# Designing a nanobody against a sigma-70 region 4 protein

The target was an RNA polymerase sigma-70 region 4 domain-containing protein from Lachnospiraceae.

Target sequence: MEKNYKYYIENSLKSEKGIVKKRLLKWGGALNMCDMRQEEINRIKRTCENTVKIYSQNFMDIEHTTVRNFEKIKNEFEKEIERLYLDIENIIKEKRIMDEYIKELIPIEQEFLYLKYRKGYDFNFVAMKMNVSRSQVFRIKDAAIDNLIEIIKNHENEIF

Starting nanobody (both chains numbered sequentially): QVQLQESGGGLVQAGGSLRLSCAASGTSYIILTMGWYRQAPGKEREFVATIFLVTTTNYADSVKGRFTISRDNAKNTVYLQMNSLKPEDTAVYYCAVEAYPRGGDDDEITYWGQGTQVTVSS

In silico complex, binder last:
């Protein structure tokens, strides 16, 4: 009975840690995810410009159907661009929320999260940059995640 | 650098309408917020309206219900539809864009247009 209750509590906390780690991965990768979407937007705009040039230069077919097909293609490009910008909006909104939560942590925990999740360093290199042992880095990580869980609960009622 | 091109200002009678446009160019940036500020002679520049990417808009209380901000993200162009104009709306209207450079830190930079005059006569 007591072992099963303790196991359930530990599994619940692991689920919360999993959620926070997922949010931290999104937070740390946010700028790269936005850059990838902007690169796709730029590629679509270039493709649209080339399509317009092909139609205007060829003068091969000025039928009503050809004009309507061109407008349909242009509309599809514009819809995809809007979808990509909406992705960027959601990524930045989430990043900004996490930025504010991370600011509530003590400085050493903030430095750890920046090095690990924003810069993407492995734990050995993080330990070197912070001038602490590898085991100290894991203690700092555990504290940062536990504190973030509480910060999120305080701000985002019923999110867990 | 983000380059801004404003248009659409002019002289209009009270109760009339104008539509301002501001096109942003530059592929090395991610453009987040586009919006409008205004400055009447002898006054500080004041917020009018903003749109964040696609869905999030904000308006000054003095223009709510009369002005509508919108954005064409395919053209990187923001519009301000100004209806039911009043003499108090007379000002130089400035396009403002918040962006950050691709591949860098997320330090946002605000870029300003040159301004376009809106004059509302009674």
């Amino acid at each position: 009975m007591e072992k099963n209750y303790k196991y359930y509590i530990e599994n619940s906390l692991k689920s919360e840690k999993g959620i926070v780690k997922k949010r931290l991965l999104k937070w740390g990768g946010a700028l790269n995810m936005c850059d990838m979407r902007q690169e796709e937007i730029n590629r679509i705009k270039r493709t649209c410009e080339n399509t317009v040039k092909i139609y205007s230069q060829n003068f091969m077919d000025i039928e009503h159907t050809t004009v309507r097909n061109f407008e349909k293609i242009k509309n599809e490009f514009e819809k995809e661009i809007e979808r990509l910008y909406l992705d960027i909006e959601n990524i930045i909104k989430e990043k900004r929320i996490m930025d504010e939560y991370i600011k509530e942590l003590i400085p050493i925990e903030q430095e750890f999260l920046y090095l690990k999740y924003r810069k993407g360093y492995d734990f050995n290199f993080v330990a070197m940059k912070m001038n602490v042992s590898r085991s100290q880095v894991f203690r700092i990580k555990d504290a940062a995640i536990d504190n973030l869980i509480e910060i999120i609960k305080n701000h985002e009622n019923e999110i867990f | 650098q983000v380059q801004l091109q404003e248009s659409g200002g002019g002289l209009v009678q009270a109760g009339g309408s104008l539509r301002l446009s501001c096109a942003a160019s530059g592929t090395s940036y991610i453009i987040l917020t586009m919006g409008w500020y205004r400055q009447a002679p002898g006054k500080e520049r004041e917020f009018v309206a903003t749109i964040f990417l696609v869905t999030t808009t904000n308006y000054a209380d003095s223009v709510k219900g009369r002005f509508t901000i919108s954005r064409d993200n395919a053209k990187n162009t923001v519009y301000l539809q100004m209806n039911s104009l009043k003499p108090e709306d007379t000002a130089v209207y400035y396009c403002a864009v918040e962006a950050y450079p691709r591949g860098g830190d997320d330090d946002e930079i605000t870029y300003w247009g040159q301004g376009t005059q809106v004059t509302v006569s009674s």

All structures and changes in binding described here came from computation, not experiment.

## CDR2 and CDR1 against the target helices

The first mutant, L53->G, altered a CDR2 leucine that rested against target Y85, I88 and E89. It ranked worse than the starting design. Glycine only grazed E89, and in CDR3, binder D106 lost its salt bridge to target K95, though a few contacts formed elsewhere. Removing the side chain probably left a hydrophobic patch uncovered.

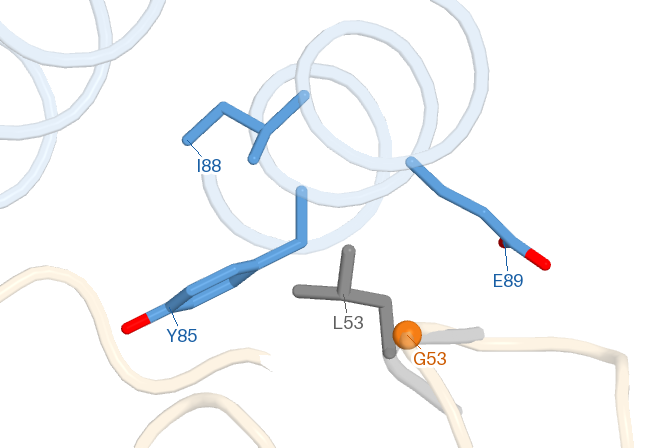
L53->G beside target Y85, I88 and E89, with the old side chain gray, the new one orange and target residues blue. Dashes in these pictures mark polar contacts in a single prediction; the description keeps to bonds found in a majority of the models.

V54->I + T55->A changed the next two CDR2 residues. V54 lay against target E82, Y85 and L86, and both residues hydrogen-bonded to target E89. Computed binding fell steeply, and the complex could not be placed reliably. Either the extra bulk at 54 or the missing hydroxyl at 55 could have been responsible.

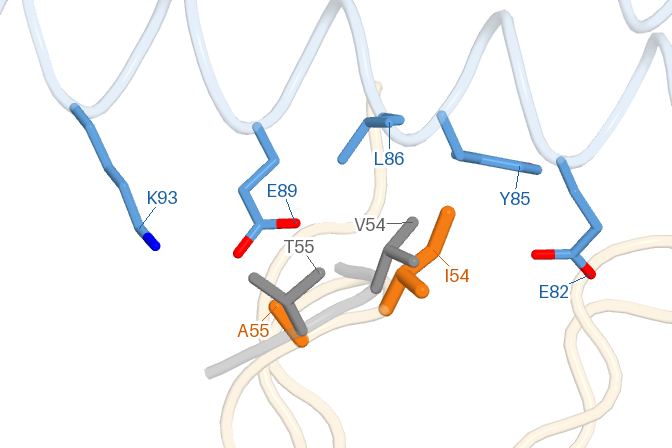
V54->I + T55->A with target E82, Y85, L86, E89 and K93.

In CDR1, I30->Q replaced an isoleucine that touched target C34 and Q38. The calculation strongly disfavored it. No dependable binding mode emerged, but a flexible polar amide was plausibly a poor substitute for a compact nonpolar side chain.

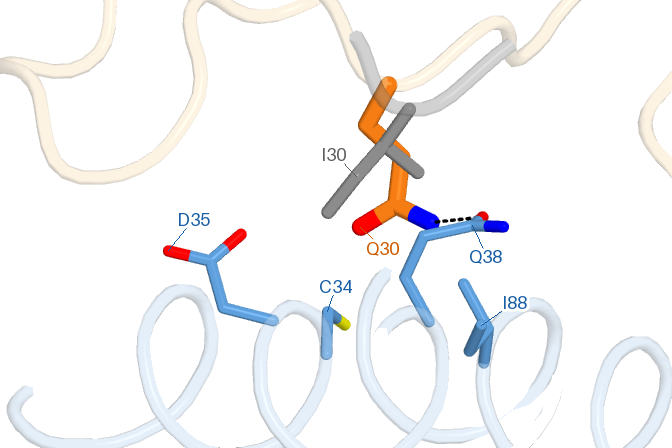
I30->Q near target C34, D35, Q38 and I88.

## CDR3 and the charged surface

Y100->R + T110->D paired two CDR3 mutations. Y100 leaned on target L31 and I92, while T110 had no persistent contact. This mutant was superior by the score and became the working design.

R100 still touched L31, hydrogen-bonded to its backbone and formed a salt bridge with target D35, while D110 stayed clear of the target. Binder R102 gave up D35, which now bonded to the backbone of binder G103. Binder T27 also gained a backbone hydrogen bond to target N42, and binder E98 paired with target R96. Arginine can lay its aliphatic stem on a leucine while its charged tip reaches an acid, which may explain the gain, although neither mutation was tested alone.

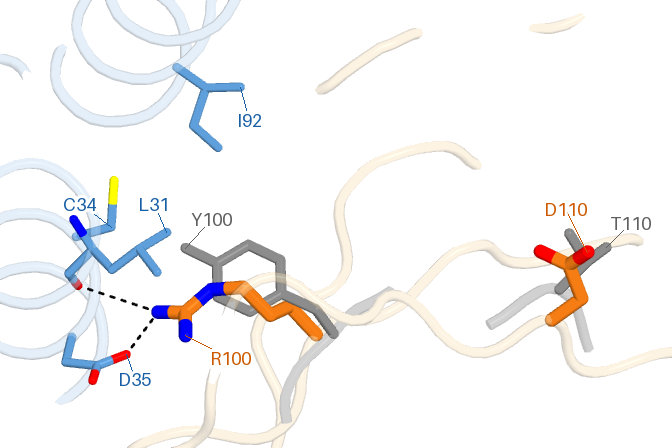
Y100->R + T110->D with target L31, C34, D35 and I92.

## Side-chain size and charge in the three loops

V54->W put tryptophan where valine had nestled against target E82, Y85 and L86. It ranked far below the working design and gave no trustworthy complex. The indole was probably too large for a site where the binder backbone came close enough to hydrogen-bond with target E89.

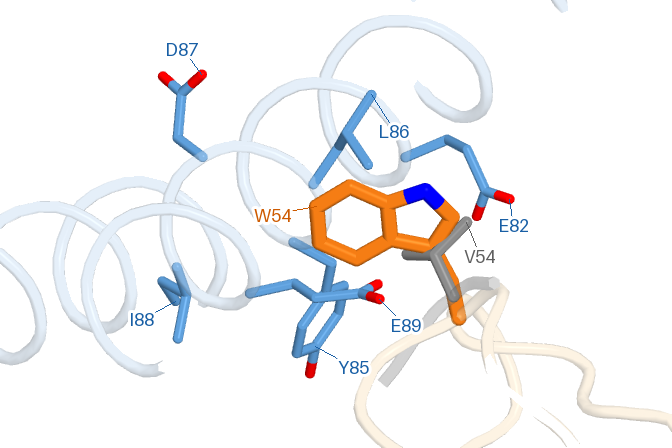
V54->W overlaid on the earlier pose, with target E82, Y85, L86 and E89.

E108->Q neutralized a CDR3 glutamate that formed a salt bridge with target R96. Computed binding went up, and the mutation joined the working design. Q108 only brushed R96, so the contacts did not account for the gain. One possibility was that less negative charge suited this crowded, acidic stretch of CDR3.

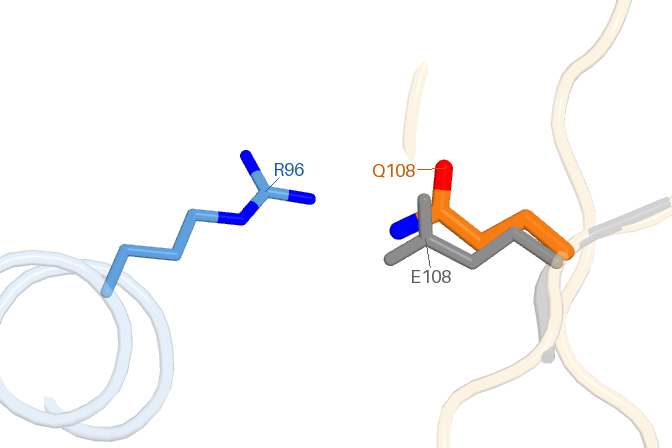
E108->Q beside target R96.

L53->R offered a long, charged side chain in place of the leucine touching target Y85, I88 and E89. The mutant was markedly inferior by the score, and its placement was uncertain. Although E89 was a potential charge partner, the site apparently depended more on nonpolar fit against Y85 and I88.

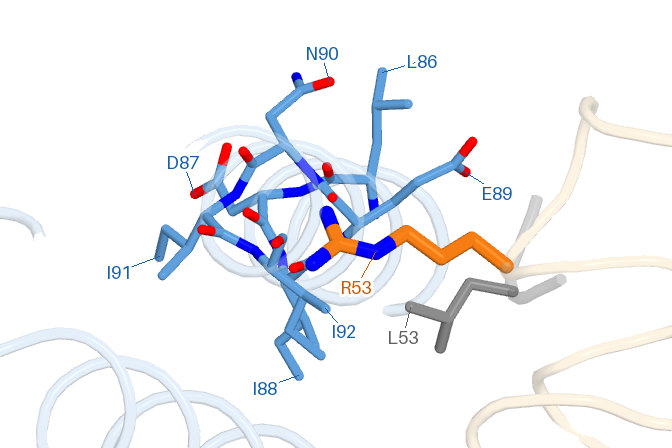
L53->R overlaid on the earlier pose, with target L86, I88, E89 and I92.

L53->V + G103->R shortened that same leucine and added a side chain to the CDR3 glycine whose backbone bonded to target D35. It ranked much worse, again without a reliable complex. Valine may have underfilled the patch, or arginine may have distorted the loop; the two effects could not be separated.

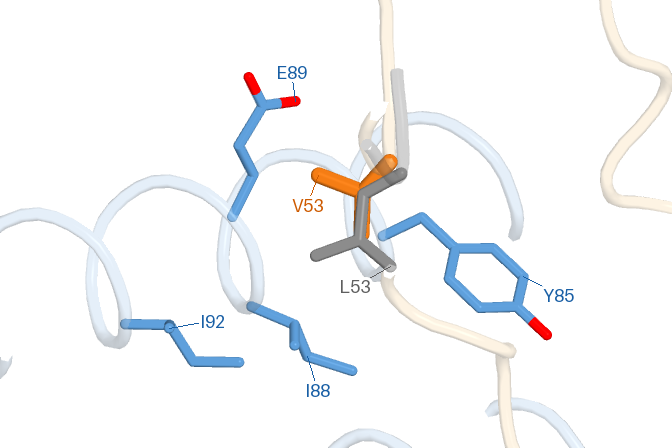
L53->V overlaid on the earlier pose, with target Y85, I88, E89 and I92.

I30->V + F52->Y made two conservative swaps. I30 touched target C34 and Q38, and F52 in CDR2 spread across target E89, I92, K93 and R96. Computed binding dropped sharply. V30 kept only Q38, Y52 kept only E89 and R96, and binder T56 lost its hydrogen bond to K93. Both positions had lost packing, so a shorter side chain at 30 and an added hydroxyl at 52 were both possible causes.

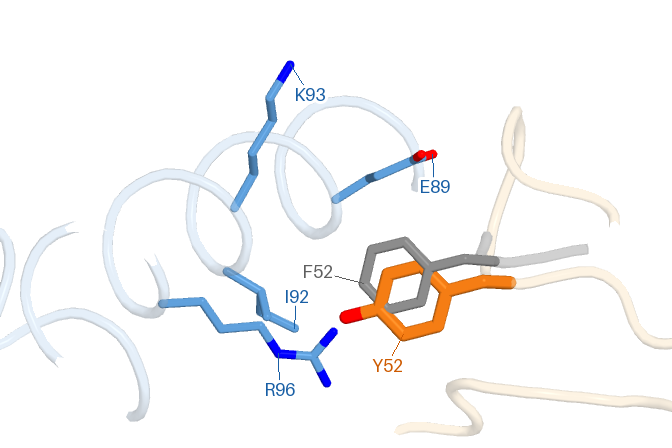
F52->Y with target E89, I92, K93 and R96.

R102->K exchanged one positive residue for another in CDR3, where arginine lay against target Q38 and paired with target E39. The calculation disfavored the exchange. Lysine retained the salt bridge and touched E39, but no longer covered Q38. Arginine's broad guanidinium group therefore seemed to contribute shape as well as charge.

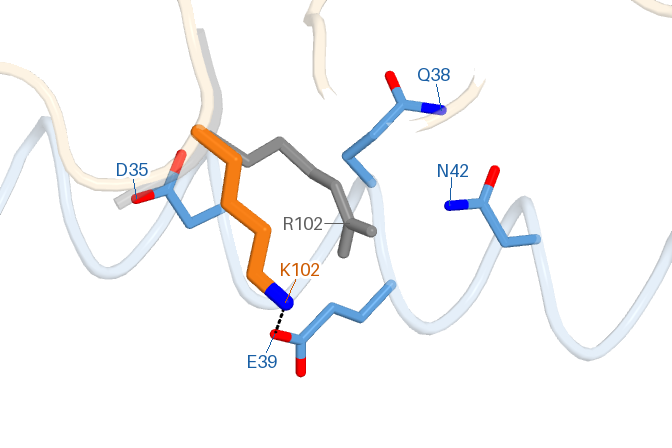
R102->K near target D35, Q38, E39 and N42.

Y29->G removed a CDR1 ring that made only glancing contact with target Q38. This mutant ranked worse. Glycine likewise skimmed Q38, and binder R102 lost its packing on that residue, although binder S28 and N76 gained hydrogen bonds to target N42 and K45, respectively. The tyrosine may have supported the loop's shape, a role that its direct contacts would not reveal.

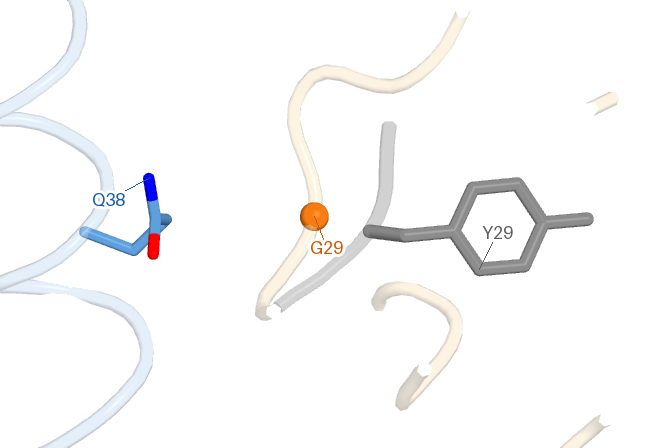
Y29->G beside target Q38.

L53->I + R102->W changed both the leucine on target Y85, I88 and E89 and the arginine on target Q38 and E39. Computed binding went down. I53 kept the leucine's partners, while W102 lay against target D35 and E39 with no salt bridge. In CDR2, V54 lost target E82 and T56 lost its hydrogen bond to E89. The missing charge was a plausible cause, but so was a nudge to CDR2 from isoleucine's different branching.

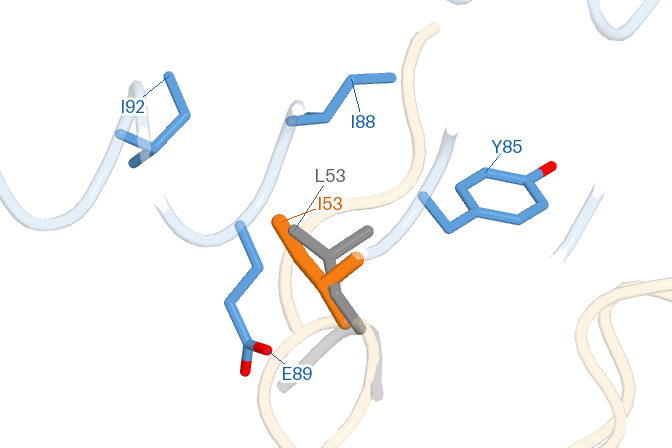
L53->I with target Y85, I88, E89 and I92.

## The acidic stretch of CDR3 and the flanks of CDR2

D106->S replaced a CDR3 aspartate that paired with target K95 but also sat near the like-charged target D99. The ranking was essentially unchanged, and the working design kept D106. Serine made no lasting contact, while binder L32 reached target I92 and binder D105 hydrogen-bonded to target Y114. These gains and the relief of repulsion may have offset the lost salt bridge.

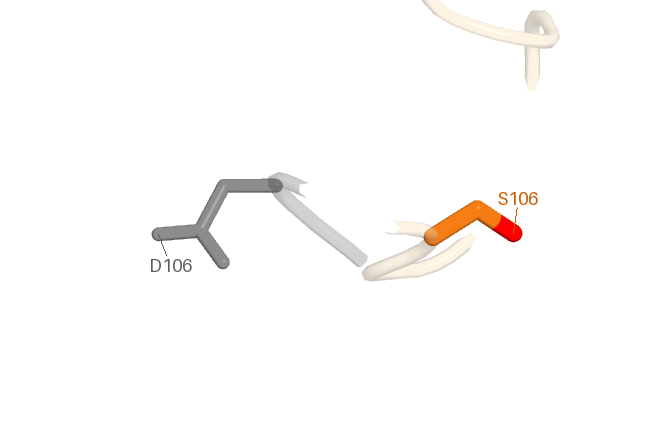
D106->S, with the old binder overlaid on the new pose and no target residue near enough to draw.

F52->L + T56->S trimmed two CDR2 side chains. F52 covered target E89, I92, K93 and R96, and T56 hydrogen-bonded to E89 and K93. The pair was inferior by the score. L52 fell short of R96, and S56 still touched both partners but kept only a backbone hydrogen bond to E89. Binder I30, V54 and N73 also lost contacts, suggesting that one or both mutations had loosened the wider interface.

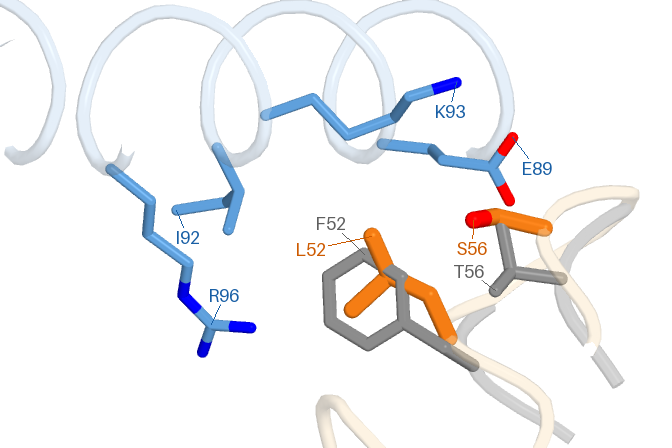
F52->L + T56->S with target E89, I92, K93 and R96.

D107->Y changed a CDR3 aspartate that had no stable contact with the target. It was favored by the calculation and entered the working design. Y107 had no stable contact either, leaving the gain without a direct explanation. As with E108->Q, the loop had lost a negative charge, which might have altered its conformation or long-range electrostatics.

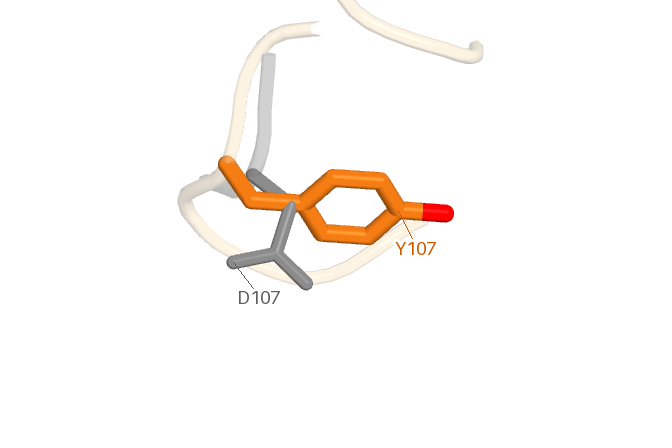
D107->Y, with no target residue near enough to draw.

## What the target wants from a binder

The best design carried Y100->R + D107->Y + E108->Q + T110->D. It ranked far better than the start, and its interface was predicted with confidence.

Final nanobody: QVQLQESGGGLVQAGGSLRLSCAASGTSYIILTMGWYRQAPGKEREFVATIFLVTTTNYADSVKGRFTISRDNAKNTVYLQMNSLKPEDTAVYYCAVEARPRGGDDYQIDYWGQGTQVTVSS

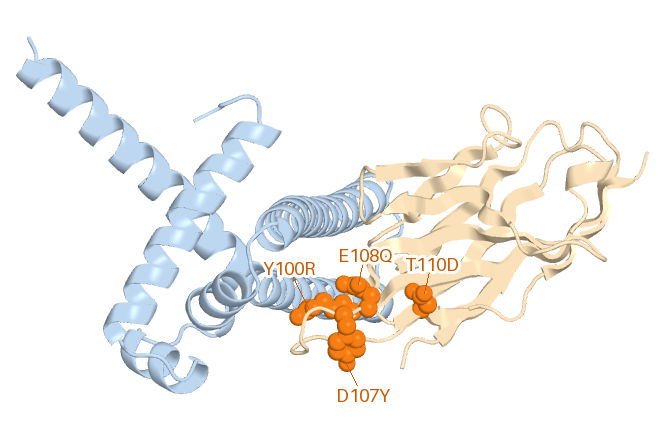
The final complex, with the target pale blue, the binder pale orange and the mutated side chains as orange spheres.

The predictions favored keeping CDR2 intact against the target helix spanning E82 to R96: phenylalanine at binder position 52, leucine at 53, compact valine at 54, and threonines at 55 and 56 to hydrogen-bond with target E89. Framework N73, A74 and N76 extended this surface but were not varied. In CDR1, they favored nonpolar I30 against target C34 and Q38, with Y29 beside it.

In CDR3, the preferred designs presented R100 and R102 to target D35 and E39, and kept G103 with its backbone bond to D35. Neutral residues were favored at 107 and 108, and the salt bridge from binder D106 appeared dispensable.

The calculations argued against removing the side chain or adding charge at 53, adding a large ring at 54, making 30 polar, or replacing R102 even with lysine. Evidence for 52, 55, 56 and 103 was weaker, because those positions changed only in paired mutants.